# Mutating a minibinder against an Evansella antibiotic biosynthesis monooxygenase

The target was an antibiotic biosynthesis monooxygenase from Evansella.

Target sequence: MFVTLRKMVVTEGNGDKVTERFGSPGVIEEQEVFVDLTVMKQKAKRGEEEVIVLMRWESEQHWKQWEKSEVHIAMHKANLGKPKPEYIISAEGGRYEVQAVKTAAEK

Starting binder sequence: SEREELIEVALRYVRIYYDGFEPEFERHGFSRDLVLEQYLAVLRASDDPSSSSNDALRRLGRALKRQGLSDEVAQRFVDAMQYGPI

The predicted pose of the binder on its target:
């Protein structure tokens, strides 16, 4: 299992704009190679807000297939000419191989 | 190789975004080949040469500014890639 993420720092009061953007229905969840997408907003904060978009893939090769896909490339082409939203301060990306998953025992 | 495959994908994205900024790049004397060569050099020096590397994109922006691209154009170019689709 392979994980990619994007961590975004946004101006105070604007975290919901990011969570709505990435938490709304899209095309990535329709891809056969995709597992799920989780959007998380940092709690207990003052000032700048942090949002993480975490994407799970069955393997790194499946993520590479998405990266090369015509659907994903078309999304980037459609993004041309759009300004950066003023409320987004920064973003960082990451790629991770999942080493372990623990699941709650059924009771 | 896996590293070369990651580099090829990252270069493809910069090519797409260059084409969206082409009039501004050409006005400053920055050809597509020049920009791609700069990014390739950055990616080859990077621990993570993938399209997910925001650090590599920031380094590209700095390299282009050092060669005379305006701060505004360089920042808008890098921003488009950093804050776009996933």
């Amino acid at each position: 299992m392979f994980v990619t993420l994007r961590k975004m720092v946004v101006t105070e009061g604007n975290g919901d704009k990011v969570t709505e953007r990435f938490g709304s229905p899209g095309v990535i969840e329709e891809q056969e190679v995709f597992v799920d997408l989780t959007v998380m907003k940092q709690k207990a904060k003052r000032g700048e807000e942090e949002v993480i978009v975490l994407m799970r893939w069955e393997s790194e090769q499946h993520w590479k297939q998405w990266e090369k896909s015509e659907v994903h490339i078309a999304m980037h082409k459609a993004n041309l000419g759009k300004p950066k939203p003023e409320y987004i301060i920064s973003a960082e990306g990451g790629r991770y191989e999942v080493q372990a998953v623990k699941t709650a025992a059924e009771k | 190789s896996e590293r070369e495959e990651l580099i090829e994908v990252a270069l493809r994205y910069v090519r797409i975004y260059y084409d969206g900024f082409e009039p501004e790049f050409e006005r400053h004397g920055f050809s597509r080949d020049l920009v791609l060569e700069q990014y390739l050099a950055v990616l080859r020096a990077s621990d993570d040469p993938s399209s997910s590397s925001n650090d590599a994109l920031r380094r590209l922006g700095r390299a282009l500014k050092r060669q005379g691209l305006s701060d505004e154009v360089a920042q808008r170019f890098v921003d488009a890639m950093q804050y776009g689709p996933i």

Nothing was measured experimentally; all structures and binding effects here are computational predictions.

## The first helix and the loops

The first mutant carried Glu2Asp, in the binder's helix 1, where Glu2 sat near the like-charged Glu60 of the target. Bearing this substitution, the binder was predicted to bind more strongly, and it became the running best. Asp2 remained near Glu60 but formed a salt bridge with target Lys64, which may have offset the repulsion.

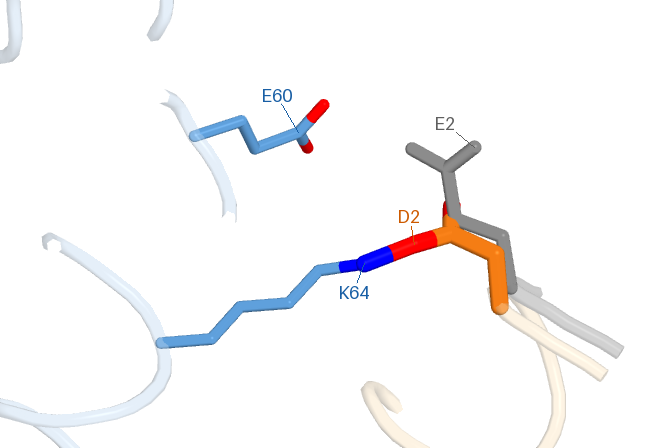
Glu2Asp beside target Glu60 and Lys64, with the old side chain in gray, the new one in orange and target residues in blue. The close-ups each come from a single predicted structure, whose polar contacts are dashed; the text counts only contacts that most of the models share.

Ser51Gly and Ser52Asp changed the loop before helix 3, where Ser51 hydrogen-bonded to target Glu67 and Ser52 rested against target Arg95. The variant's predicted affinity decreased, and both mutations were dropped. Gly51 made no lasting contact, and Asp52 lay close to Glu67. Trading a hydrogen bond to that carboxylate for a repelling charge was a plausible cause.

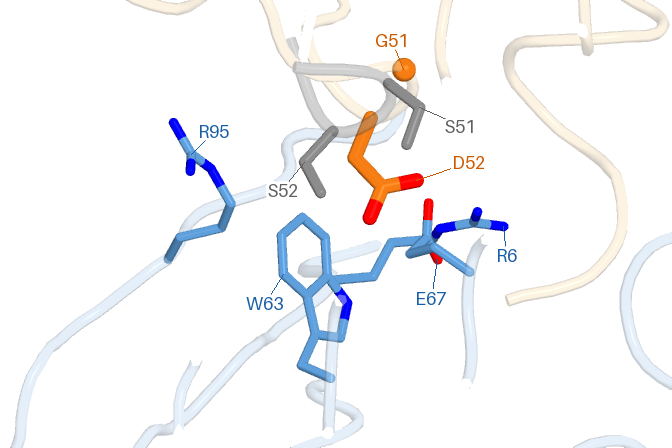
Ser51Gly and Ser52Asp with target Arg6, Trp63, Glu67 and Arg95.

Tyr17Asp was paired with Gln82Asn. In helix 1, Tyr17 hydrogen-bonded to target His76 and Asn79 and lay against His76 and Leu80; Gln82, in helix 4, only grazed target Arg6 and Ala91. The modelled complex bound far less tightly than the running best. The binder could not be placed reliably, so no new contacts could be read. Losing the well-engaged tyrosine seemed the likelier cause, although it was not isolated.

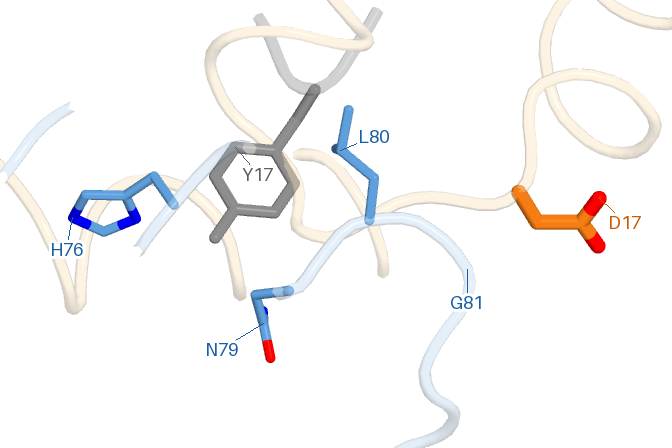
Tyr17Asp, overlaid on the earlier design's pose, with target His76, Asn79, Leu80 and Gly81.

Next came Ser52Val and Gly84Asp. Ser52 touched target Arg95, while Gly84, in the C-terminal tail, made backbone hydrogen bonds to target Arg6 and Arg21. This variant was predicted to bind worse and was set aside. Val52 lay against target Gly93, Gly94 and Arg95, but Asp84 lost the Arg6 bond, and binder Tyr17 and Ala80 lost their bonds to target Asn79. The tail may have needed glycine's backbone freedom.

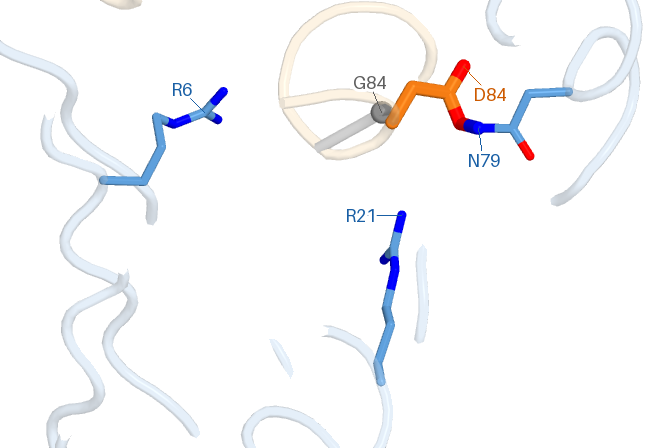
Gly84Asp with target Arg6, Arg21 and Asn79.

## Around the loop before helix 3

Ser52Ala alone removed the hydroxyl from the serine beside target Arg95. With this substitution, the binder's computed binding strength was about unchanged, and the running best stayed. Ala52 kept the Arg95 contact, and binder Arg58 gained a hydrogen bond to the backbone of target Ala91. The hydroxyl apparently contributed little.

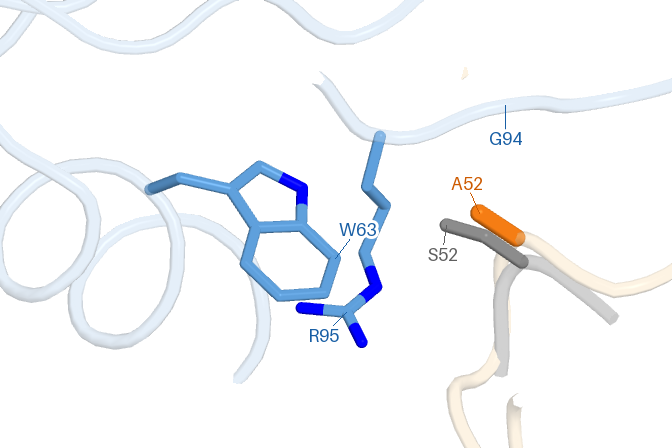
Ser52Ala with target Trp63, Gly94 and Arg95.

Asp48Tyr and Arg58Lys altered residues that formed salt bridges, loop Asp48 with target Arg95 and helix 3 Arg58 with target Glu92. The variant's predicted affinity fell, and it was not kept. Tyr48 only brushed Arg95, and Lys58 found no steady partner. Binder Pro49 gained a backbone bond to Arg95, but Ser50 lost its hold on that residue and Ser51 its bond to target Glu67. Either lost charge pair, or the unsettled loop, could have been responsible.

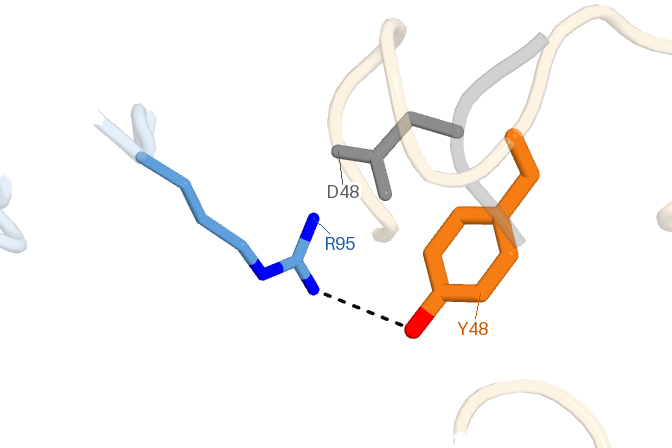
Asp48Tyr with target Arg95.

Back in helix 1, Asp2Glu was combined with Gly20Val. Asp2 bridged to target Lys64, and Gly20 scarcely reached target Leu80. The complex was predicted to be much weaker than the running best, which was retained. Val20 met Leu80 and binder Arg12 gained a salt bridge with target Glu70, while binder Asn54 and Ala80 lost bonds to target Gly93 and Asn79. Valine's bulk may have shifted the binder. Glu2 also reached Lys64 here, so that bridge alone did not explain the earlier preference for aspartate.

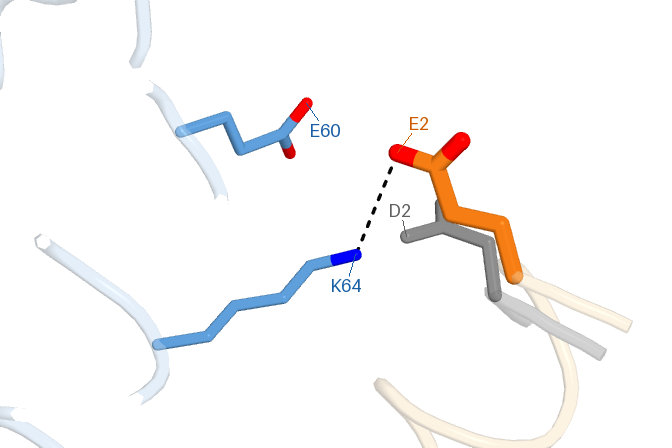
Asp2Glu with target Glu60 and Lys64.

Ser52Arg and Gln82Leu replaced the serine against target Arg95 and the glutamine at the fringe of target Arg6 and Ala91. The variant was predicted to bind better and became the running best. Arg52 kept the Arg95 contact, formed a salt bridge with target Glu67 and hydrogen-bonded to target His72 and His76, despite approaching the like-charged Arg6. Binder Tyr17 lost its bond to target Asn79, and Asn54 lost contacts with target Glu92 and Gly93. Leu82 remained peripheral, so the long, positive arginine was the likelier contributor, though it was not tested alone.

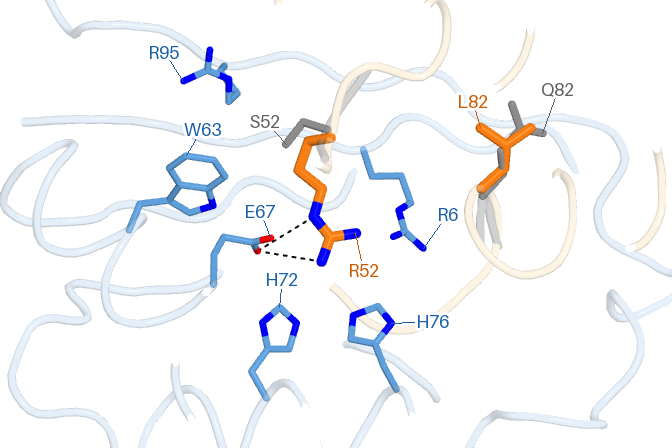
Ser52Arg and Gln82Leu with target Arg6, Trp63, Glu67, His72, His76 and Arg95.

Arg52Lys came with Pro85His. Arg52 engaged target Glu67, His72, His76 and Arg95; Pro85, in the tail, lay against target Met75, His76 and Asn79 and bonded to target Arg6 through its backbone. Bearing these substitutions, the binder was predicted to bind far less strongly, and neither was kept. Lys52 preserved the salt bridge but not the histidine bonds. His85 bonded to target Arg21 and His76, yet it and binder Gly84 both let go of Arg6. Lysine's more limited hydrogen bonding and a rearranged tail could each have contributed.

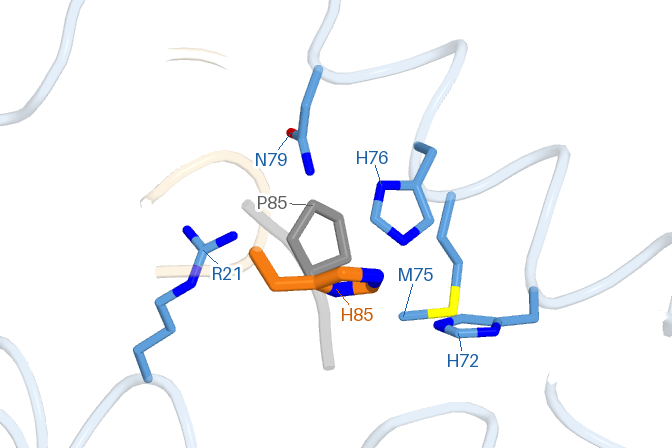
Pro85His with target Arg21, His72, Met75, His76 and Asn79.

## Facing the target's helices

Glu5Val and Val9Leu changed helix 1, where Glu5 formed salt bridges with target Lys64 and Lys68, and Val9 leaned on Lys68. The variant's computed affinity dropped sharply, and it was discarded. Both new side chains touched Lys64, but neither engaged Lys68. Nonpolar contact was probably a poor replacement for a carboxylate between the lysines.

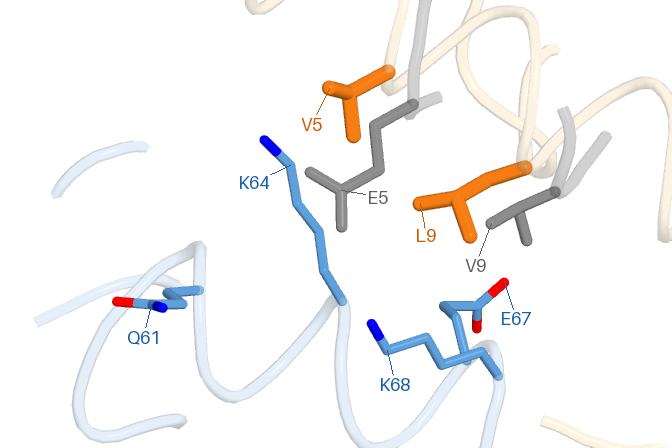
Glu5Val and Val9Leu with target Gln61, Lys64, Glu67 and Lys68.

Ser51Pro replaced the loop serine that hydrogen-bonded to target Glu67. The modelled complex bound less tightly than the running best, so serine stayed. Pro51 settled against target Trp63 without the Glu67 bond, and binder Arg52 lost its bond to target His72. Although binder Tyr13 gained a bond to Glu67, the loop seemed to prefer its own donor, which neither proline nor the earlier glycine side chain supplied.

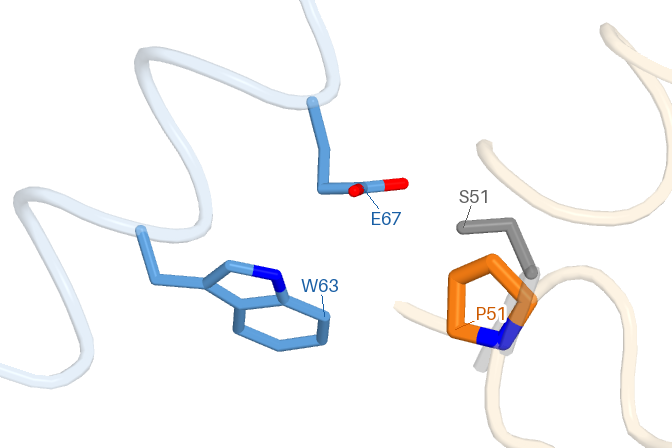
Ser51Pro with target Trp63 and Glu67.

Val9Ile and Leu82Ile followed. Val9 touched target Lys68, and Leu82 hardly contacted target Arg6 and Ala91. This variant was predicted to bind better, and both mutations entered the running best. Ile9 spanned target Lys64 and Lys68, Ile82 made a backbone hydrogen bond to Arg6, and binder Tyr17 and Ala80 bonded to target Asn79. Broader packing along the lysine side chains and a better-seated helix 4 were both plausible reasons.

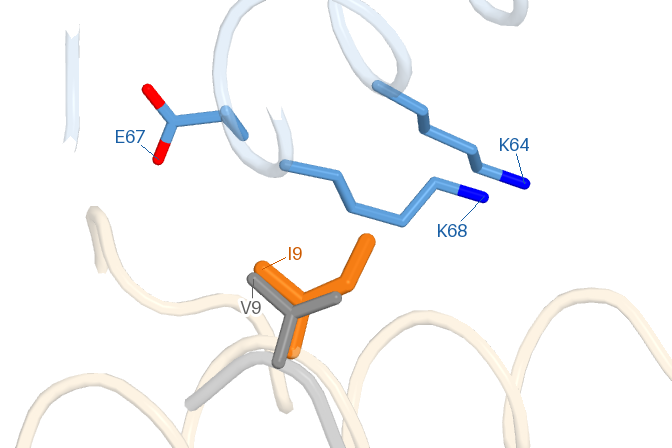
Val9Ile with target Lys64, Glu67 and Lys68.

Leu6Ile changed a helix 1 residue nestled against target Trp63, Lys64 and Arg95. With this substitution, the binder was expected to bind less strongly, and leucine was retained. Ile6 touched only Lys64, and binder Ile82 lost its bond to target Arg6. Branching nearer the backbone probably left the side chain short of Trp63 and Arg95.

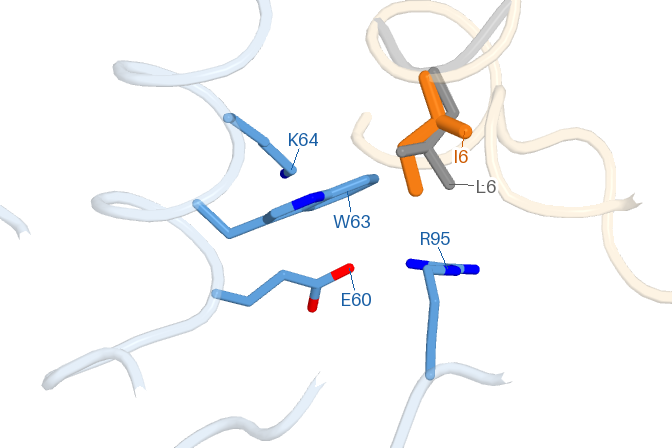
Leu6Ile with target Glu60, Trp63, Lys64 and Arg95.

Glu5Lys reversed the charge that paired with target Lys64 and Lys68. The variant's predicted affinity decreased greatly, and it was dropped. Lys5 made no persistent contact, and the bond from binder Ile82 to target Arg6 disappeared. Together with the Glu5Val mutant, this suggested that the lysine pair called for an acidic partner.

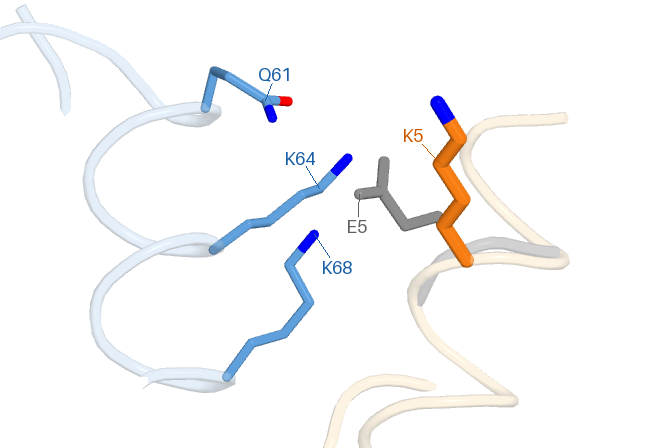
Glu5Lys with target Gln61, Lys64 and Lys68.

Tyr17Phe removed the hydroxyl from the tyrosine that bonded to target His76 and Asn79. The complex was computed to be weaker than the running best, so tyrosine stayed. Phe17 still lay against His76 and target Leu80 but formed neither hydrogen bond, and binder Ala80 and Ile82 lost their backbone bonds to the target. New contacts from binder Arg12, Ile16 and Pro85 did not compensate, suggesting that the hydroxyl mattered as well as the ring.

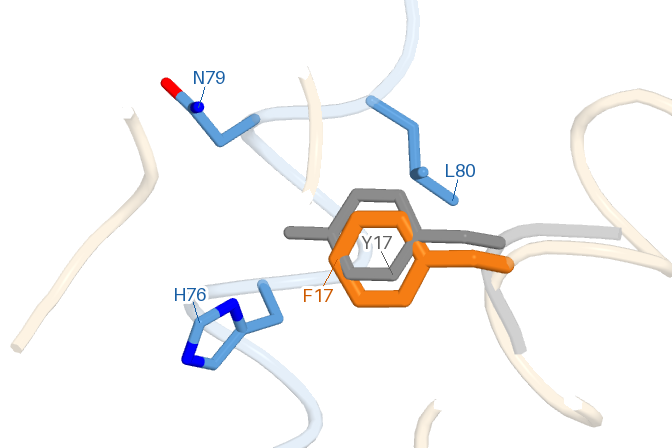
Tyr17Phe with target His76, Asn79 and Leu80.

## The C-terminal tail

Ser50Glu was paired with Pro85Tyr. Loop Ser50 touched and hydrogen-bonded to target Arg95, while Pro85 contacted target Arg6, Met75, His76 and Asn79. The variant was predicted to bind far worse and was not kept. Glu50 barely reached Arg95 despite its complementary charge. Tyr85 contacted Arg6, His76 and target Arg21 and Phe22 but left Met75 and Asn79, and binder Arg52 lost its salt bridge with target Glu67. The bulky ring may have displaced the tail, although the loop changes could also have been costly.

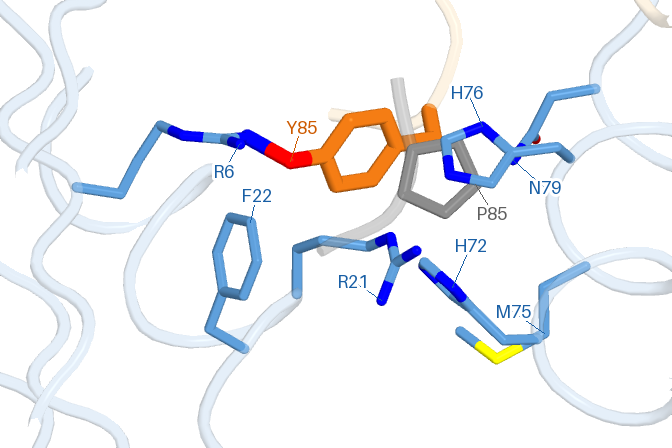
Pro85Tyr with target Arg6, Arg21, Phe22, His72, Met75, His76 and Asn79.

Leu6Met and Pro85Phe replaced the leucine against target Trp63, Lys64 and Arg95 and the proline against target Arg6, Met75, His76 and Asn79. Bearing these substitutions, the binder was predicted to bind much less strongly, and the running best stood. Met6 lost Arg95, as did binder Ser50. Phe85 kept His76, but its backbone bonded to target Arg21 instead of Arg6. Histidine and tyrosine had made the same switch, suggesting that compact, rigid proline positioned the tail, though each replacement came with a second mutation.

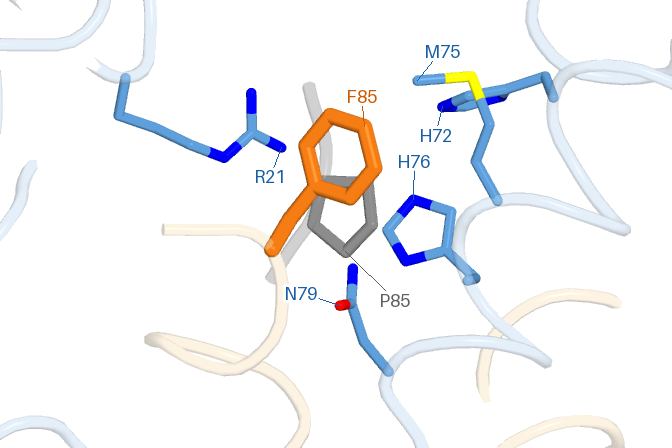
Pro85Phe with target Arg21, His72, Met75, His76 and Asn79.

## What the target favors

The best design overall carried Glu2Asp, Val9Ile, Ser52Arg and Gln82Ile. It had a confidently modelled interface and was predicted to bind far better than the starting design.

Final binder sequence: SDREELIEIALRYVRIYYDGFEPEFERHGFSRDLVLEQYLAVLRASDDPSSRSNDALRRLGRALKRQGLSDEVAQRFVDAMIYGPI

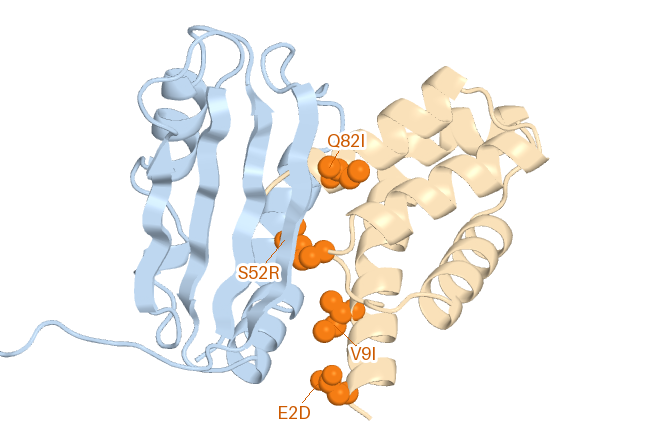
The final complex, with the target in pale blue, the binder in pale orange and side chains that differ from the start as orange spheres.

Along binder helix 1, the predictions favored Asp2 and especially an acidic residue at position 5, facing target Lys64 and Lys68. Shape mattered nearby: leucine suited position 6 against target Trp63, and the best design had isoleucine at position 9 across both lysines. Position 17 was best with tyrosine, offering a ring and a hydroxyl to the target patch of His76, Asn79 and Leu80.

In the binder's loop, the predictions favored keeping Asp48 and Ser50 at target Arg95, a small hydrogen-bond donor at position 51 for target Glu67, and arginine at position 52, reaching Glu67 and target His72. At the binder's C-terminal end, Ile82, Gly84 and Pro85 presented their backbone to target Arg6, while the unmutated Tyr83 and Ile86 supplied packing against the target's strands and neighbouring residues.

The predictions argued against a positive or nonpolar residue at binder position 5, isoleucine at 6, proline at 51 and loss of the hydroxyl at 17. Less certainly, because these came from paired mutations, they also disfavored valine at 20, aspartate at 52 or 84, aromatic rings at 85, and replacing Asp48 or Arg58. Added contacts generally did not help when established salt bridges and backbone hydrogen bonds were lost along the way.